A helical leucine stood out at this site on the Clostridium DUF4303 domain-containing protein, because it offered both a side chain to pack against and a backbone to hydrogen-bond with. The starting design, a 67-residue minibinder, used both. All structures and binding effects described here were predicted by computer, and none was measured at the bench.

Target: MEVNYIELKKKIVEFAKIEVLNFLKQNPGNTYKAFGFDVSGFYGTINLCLETEEHFRSAFEKALKNYDNISSLAKKLMNREDNALNNTYIPAEWSNADFASENYAENGYFGESKYEILMEDEDWSYKLLNTFSQALIEFLDTEEYHLIPKTRDFKVICMDFDEVNVRESAERMLVISSNPVFKIFNN

Starting binder: MPPDPDRVTVDLKLGRKRYILTAPREKRPLLREVIEELLRRYGMRDSAKVTLDGVRYPVDDVLRKLE

The predicted pose of the binder on its target:
């Protein structure tokens, strides 16, 4: 029994298309700052997340204030804006976090034993994370993505539960796509 | 995009708080001192997640590498 990562990617894209369209129909009148996948490459789970401009602004101001309260020694080792971005582009903390969810392991995509395939492949979590990342890139070409009302500086991220920082997640996306929506941090 | 060999970067997560710390290589002991201060201040050493130049290590191994 083997995971078909091409078929899984297609299922993820279809899931995102359906659920984003449904969400937009149910929540008219908002403009969004960011869209993201909150995923686990280890468990095969995905949550779809959207962030409004207003909530982002409030969270970003709070993150800057938190930076202003650290020691002067720590400030010398930290970029103020980068650390604020690192604490605001977290899909699980957005105003519309987890508006749709799917668990591909628990819902039988991997067959009757959800972990047999995973335990036999040493690279399985990286393969799943890459599949989520590639699905997100493909989703950007869909009509449903383009229907999201977006701010001028709209961003997209695929964040894995086990990744330490937003920077790590954003840089992974930039390895496989040059789309500027994945560029969260300044050079 | 490749790491700057003259600098060291630590990504640190303490619960919901996330830090990106960077320093010139000769200032690694300062970086260690700041990391230890953050770990002590928040008391989350056992649940802390840390990478050194993009590679995940146990917290104590990172601290030793920064000595």
């Amino acid at each position: 029994m083997e995971v078909n990562y091409i078929e899984l990617k297609k299922k993820i894209v279809e899931f995102a298309k359906i659920e984003v369209l449904n969400f937009l129909k149910q929540n008219p009148g908002n403009t969004y700052k960011a869209f993201g996948f909150d995923v686990s490459g280890f468990y095969g789970t995905i949550n779809l997340c959207l962030e409004t401009e207003e909530h982002f602004r409030s969270a970003f101001e709070k993150a800057l204030k938190n930076y202003d309260n650290i020691s002067s020694l720590a400030k010398k080792l930290m970029n103020r804006e980068d650390n604020a971005l690192n604490n605001t582009y977290i899909p699980a903390e957005w105003s519309n976090a987890d508006f749709a969810s799917e668990n591909y392991a628990e819902n039988g995509y991997f067959g009757e034993s959800k972990y047999e395939i995973l335990m036999e492949d040493e690279d399985w979590s990286y393969k799943l994370l890459n599949t989520f990342s590639q699905a997100l890139i493909e989703f950007l070409d869909t009509e449903e993505y383009h229907l999201i009302p977006k701010t001028r500086d709209f961003k997209v991220i695929c964040m894995d539960f086990d990744e330490v920082n937003v920077r790590e997640s954003a840089e992974r996306m930039l390895v496989i796509s040059s789309n500027p929506v994945f560029k969260i941090f300044n050079n | 995009m490749p790491p700057d060999p003259d600098r060291v970067t630590v990504d640190l997560k303490l619960g919901r708080k996330r830090y990106i710390l960077t320093a010139p290589r000769e200032k690694r002991p300062l970086l260690r001192e700041v990391i230890e201060e953050l770990l002590r201040r928040y008391g989350m050493r056992d649940s802390a997640k840390v990478t050194l130049d993009g590679v995940r290590y146990p917290v104590d191994d990172v601290l030793r590498k920064l000595e």

That leucine was the target's L77. The binder's helix rested on it and on L73 and A74, while the binder's second strand ran past the target's M78, N83 and N87, and its third strand reached D162 and V164. Each mutant was built on and compared with the best design so far, which I call the template.

The first mutant was R18→T, in the second strand. The arginine had formed a salt bridge with the target's E93, lain against I90 and N165, and hydrogen-bonded to N87 through its backbone. The mutant was predicted to bind worse. Threonine added hydrogen bonds to the target's N86 and N87 but reached neither I90 nor E93, and the binder's Y19 lost its backbone bond to N165. The new bonds apparently did not repay those losses.

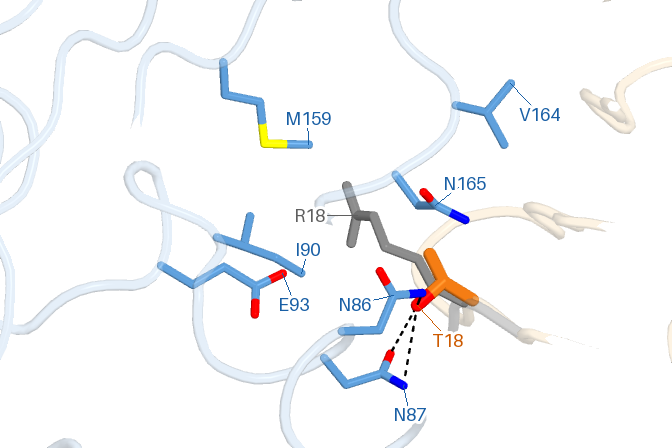
R18→T near the target's N86, N87, I90 and E93, with the old side chain gray, the new one orange and target residues blue. Each close-up shows one of several predicted models, with close polar atoms joined by dashes; the text counts only contacts that most of the models share.

Next came K13→R, Y19→G and I20→V together. K13 had grazed the target's V164, Y19 had contacted M78 and N165, and I20 had sat against N86, R167 and F185 with its backbone bonded to N83. This mutant underperformed badly in silico, and no reliable bound structure emerged. Glycine removes a side chain and loosens a strand, so it was a plausible cause, though not an isolated one.

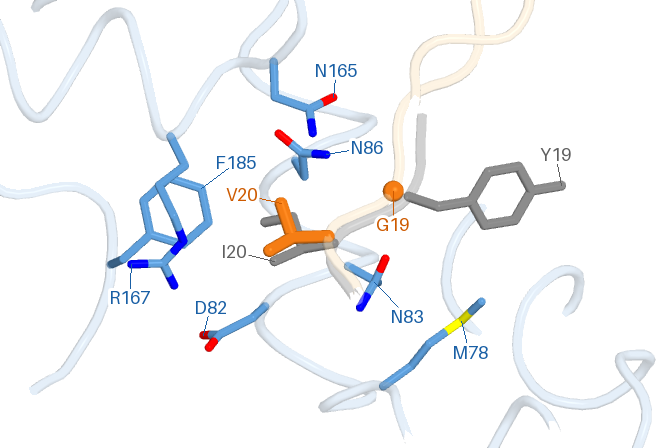
I20→V and Y19→G overlaid on the template's pose, near the target's M78, N83 and R167.

Another mutant combined I20→V with K13→I and L31→T, the latter replacing a helix residue that had leaned on the target's L77. Predicted binding was far worse, and the binder could not be placed with confidence. Trimming hydrophobic side chains on both strand and helix may have cost too much packing.

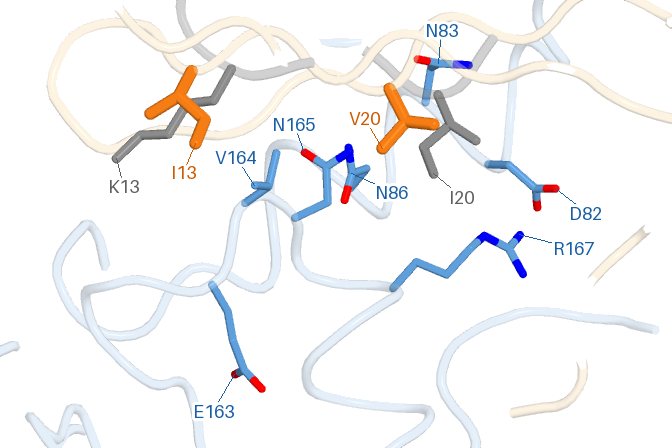
I20→V and K13→I on the template's pose, with the target's N83, N86, V164 and R167.

R18→Q, I20→T and E33→Y changed the E93-binding arginine, the N83-binding isoleucine and a helix glutamate that had touched the target's L73. Together they were expected to hurt. Q18 kept I90 and bonded to the backbone of the target's V166, but made no salt bridge. T20 hydrogen-bonded to N86 while losing N83 and F185, and Y33 stayed on L73. The losses at 18 or 20 could each have been responsible.

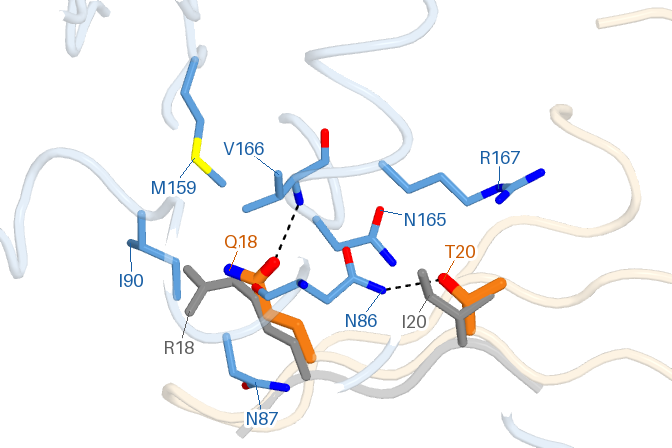
R18→Q and I20→T among the target's N86, I90, V166 and R167.

The following mutant carried R16→K, Y19→P, L30→Q and E33→D. R16 had only brushed the target's N87 and E93, Y19 had covered M78, and L30 and E33 had shared L73, with L30 also reaching L77. The set was predicted to destabilize the complex severely and gave no trustworthy pose. Proline lacks the backbone NH that strands use for hydrogen bonding, and glutamine suits a leucine patch poorly, so either may have contributed.

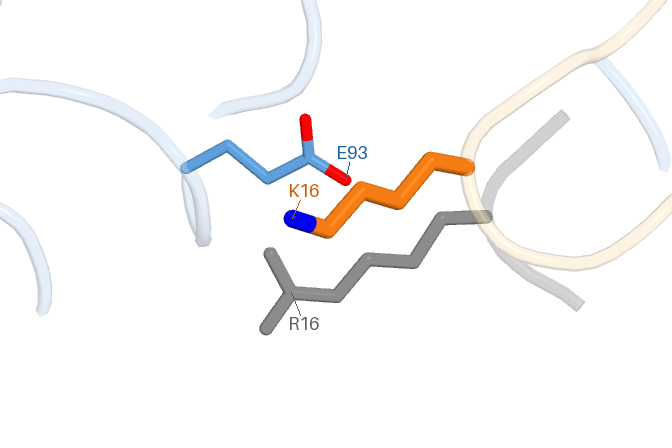
R16→K superimposed on the template's pose, beside the target's E93.

R18→Y, Y19→W and L21→Y put new aromatic rings along the second strand, accompanied by V50→A. R18 had paired with the target's E93, Y19 and L21 had both touched M78, and V50 had scarcely met V164. The result was much worse in silico. Its contacts were too uncertain to read, so crowding near M78 was only a guess.

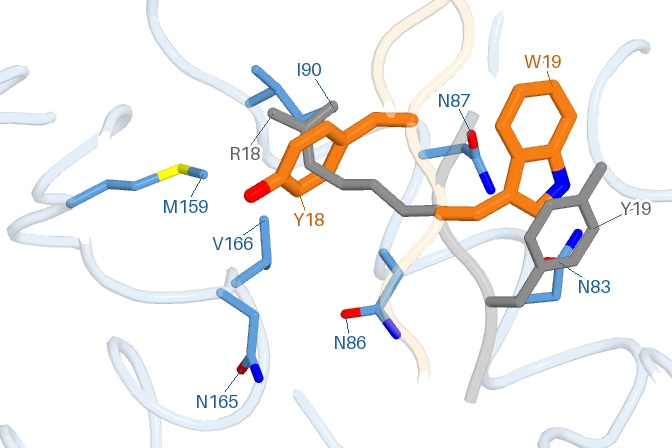
R18→Y and Y19→W with the target's N83, N86, I90 and N165.

K49→R, on the third strand, replaced a lysine salt-bridged to the target's D162. Predicted binding was about the same, and the template was kept. Arginine preserved the bridge and added a hydrogen bond to the D162 backbone, which suggested that either positive side chain would serve.

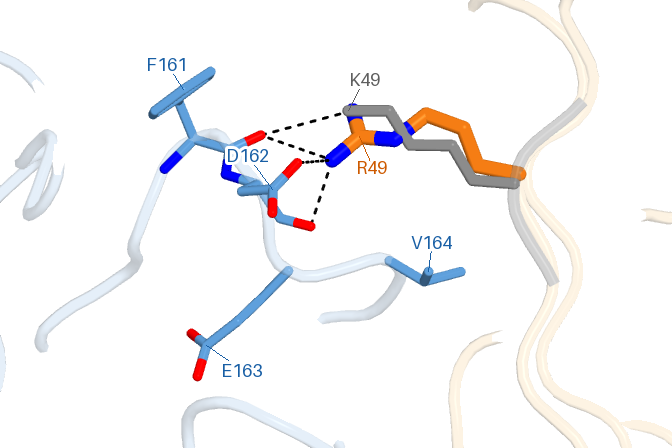
K49→R beside the target's F161, D162, E163 and V164.

Y19→Q changed only the tyrosine that had packed against the target's M78 and bonded to N165 through its backbone. It was predicted to bind far worse, with no dependable placement on the target. Glutamine can make the same backbone bond, so the likely loss was the ring, whether for covering the methionine or for supporting the binder's own fold.

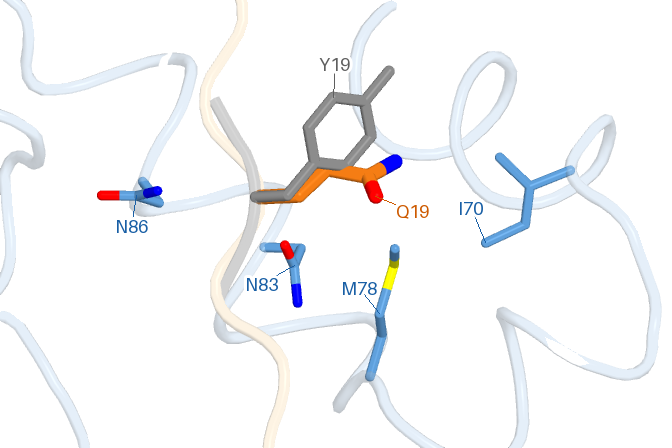
Y19→Q laid onto the template's pose, near the target's I70 and M78.

Y19→L was tried with R16→K, at the fringe near the target's E93, and T22→R, where the binder's backbone had paired with that of L77. This mutant underperformed by a wide margin in silico and yielded no credible complex. That fitted the idea that position 19 needed more than hydrophobicity, although the other mutations could also have hurt.

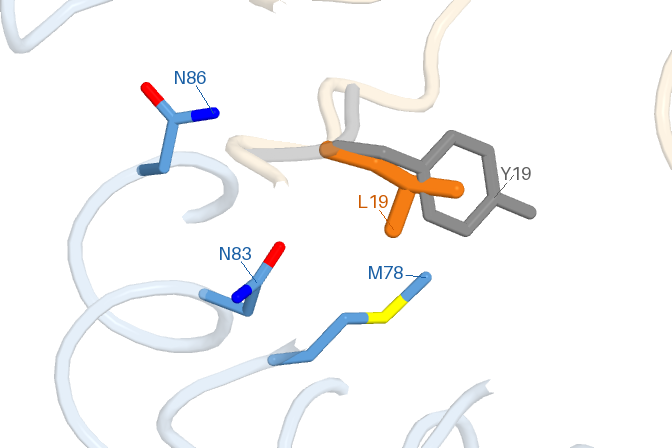
Y19→L on the template's pose, with the target's M78, N83 and N86.

L12→I, L21→V, T22→V and L38→E came as a group. L21 had rested on the target's M78 and T22 had bonded to L77, while L12 had skimmed V164 and N165, and L38 had skimmed M78. The mutations were expected to hurt greatly, and the binding mode was unresolved. A shorter side chain at 21 and a charge at 38 may have spoiled the nonpolar surroundings of M78.

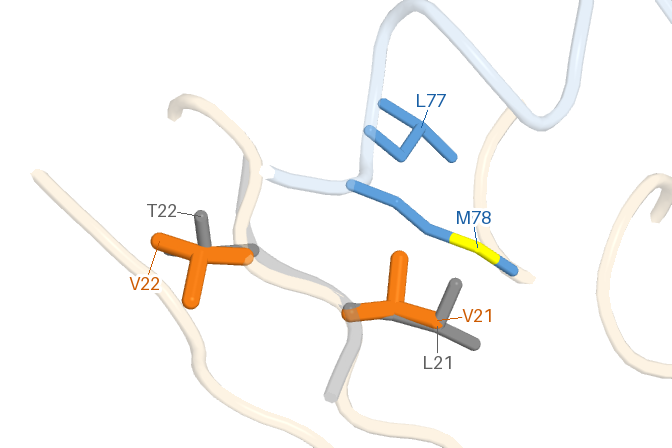
L21→V and T22→V overlaid on the template's pose, at the target's L77 and M78.

R18→M swapped the arginine that had reached the target's I90 and E93 for a long, neutral side chain. It was predicted to bind worse. Methionine retained the N87, I90 and N165 contacts, but the salt bridge disappeared, as did the bond from the binder's Y19 to N165. Since the packing survived, leaving E93 without a charged partner looked like the common problem with threonine, glutamine and methionine.

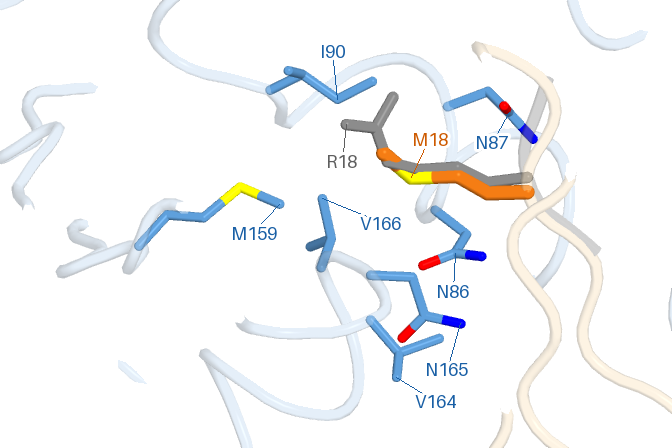
R18→M near the target's N87, I90 and N165.

M1→S altered the binder's N-terminus, which had made no lasting contact with the target. The mutant outperformed the template in silico and replaced it. Serine made no lasting contact either, but the binder's R16 now formed the salt bridge with E93 in place of R18. The contacts did not explain how a terminal change would cause this.

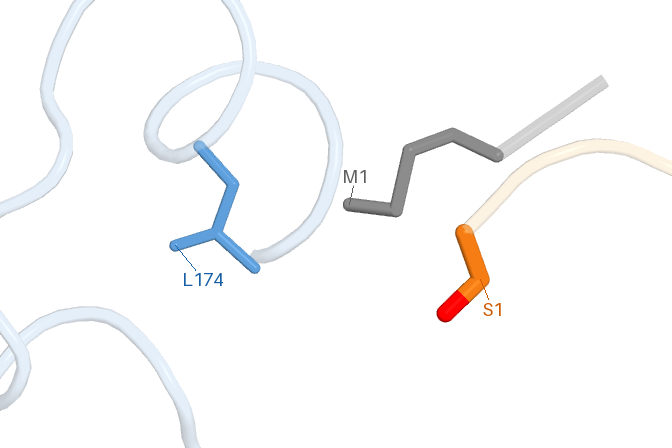
M1→S, shown with the target's L174.

Onto that template went P2→R, K17→I, R18→T and K49→R. P2 had lacked a steady partner, K17 had barely reached the target's N87, R18 had contacted N87, I90 and N165, and K49 had engaged D162 and V164. The combination was predicted to bind better and was carried forward.

I17 now packed against the target's N66 and Y67, the T18 backbone bonded to Y67 and N87, and Y19 traded M78 and N165 for Y67. The binder's R41 also found the backbone of N69, whereas R2 stayed free and R49 only grazed V164. Recruiting Y67 was the likely gain, though no single mutation could be credited. R18→T had hurt earlier, and was perhaps affordable here because R18 no longer held E93.

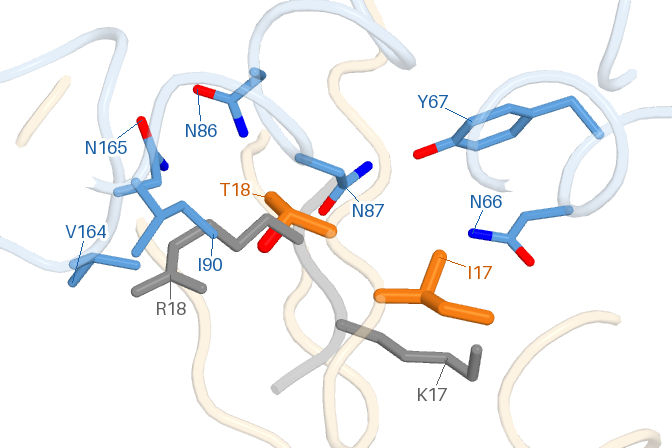
R18→T and K17→I with the target's N66, Y67, N87 and N165.

I17→L, L21→F and R41→M followed. I17 had lain on the target's N66 and Y67, L21 had been touching L77, and R41 had bonded to the N69 backbone. These were predicted to destabilize the complex and were dropped. L17 kept the same partners and F21 spread over A74, L77 and M78, but M41 made no steady contact and the binder's E33 left L73. The missing hydrogen bond, or a helix nudged by the larger ring, may have outweighed the extra packing.

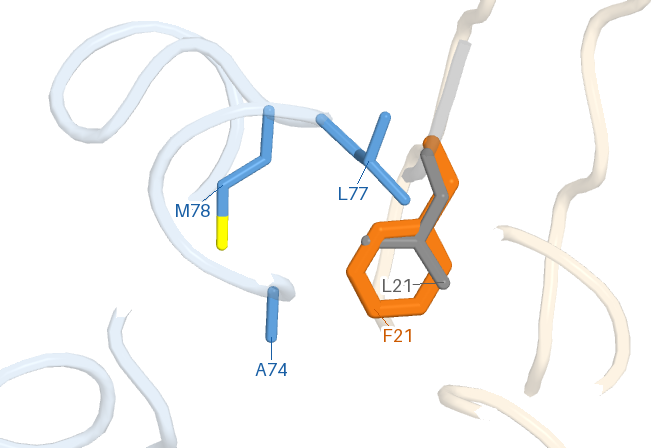
L21→F against the target's A74, L77 and M78.

E33→I, R41→K and T51→E changed residues that had contacted the target's L73, N69 and V164, respectively. This mutant was predicted to bind better and became the template. Each position kept its partner. Isoleucine probably suited L73 better than a charged glutamate had, and lysine could still donate a hydrogen bond to the N69 backbone. E51 sat near the like-charged E168 of the target, so it may have been tolerated more than helpful.

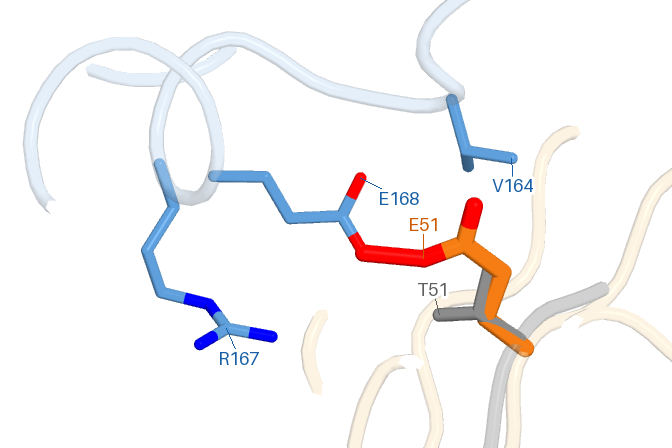
T51→E beside the target's V164, R167 and E168.

That design was the best overall and was predicted to bind far better than the start, with a confidently modelled interface. It carried M1→S, P2→R, K17→I, R18→T, E33→I, R41→K, K49→R and T51→E.

Final binder: SRPDPDRVTVDLKLGRITYILTAPREKRPLLRIVIEELLRKYGMRDSARVELDGVRYPVDDVLRKLE

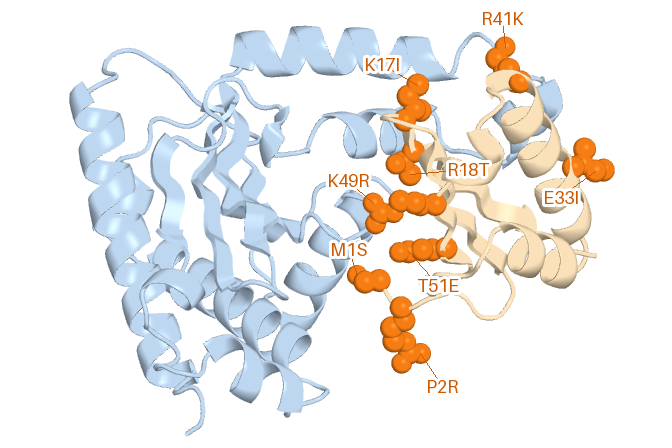
The final complex, with the target pale blue, the binder pale orange and the side chains that differ from the start as orange spheres.

For this target, the predictions favored an intact strand at binder positions 17 to 22, with its backbone bonded to the target's Y67, N87, N83 and L77. The preferred strand had a hydrophobic residue at 17 and tyrosine at 19 facing Y67, isoleucine at 20, and leucine at 21 against L77 and M78. They also favored aliphatic side chains at binder positions 30, 31, 33 and 34 over the target's L73, A74 and L77. Positive side chains lined the rim, at 16 or 18 for E93, at 41 for the N69 backbone, and at 49 and 56 near D162.

The clearest things the predictions disfavored were replacing the binder's Y19 and leaving the target's E93 unpaired. Shrinking I20, resizing L21, making L30 or L31 polar, and removing the hydrogen-bond donor at 41 also went with worse predicted binding, though each was tested only alongside other mutations.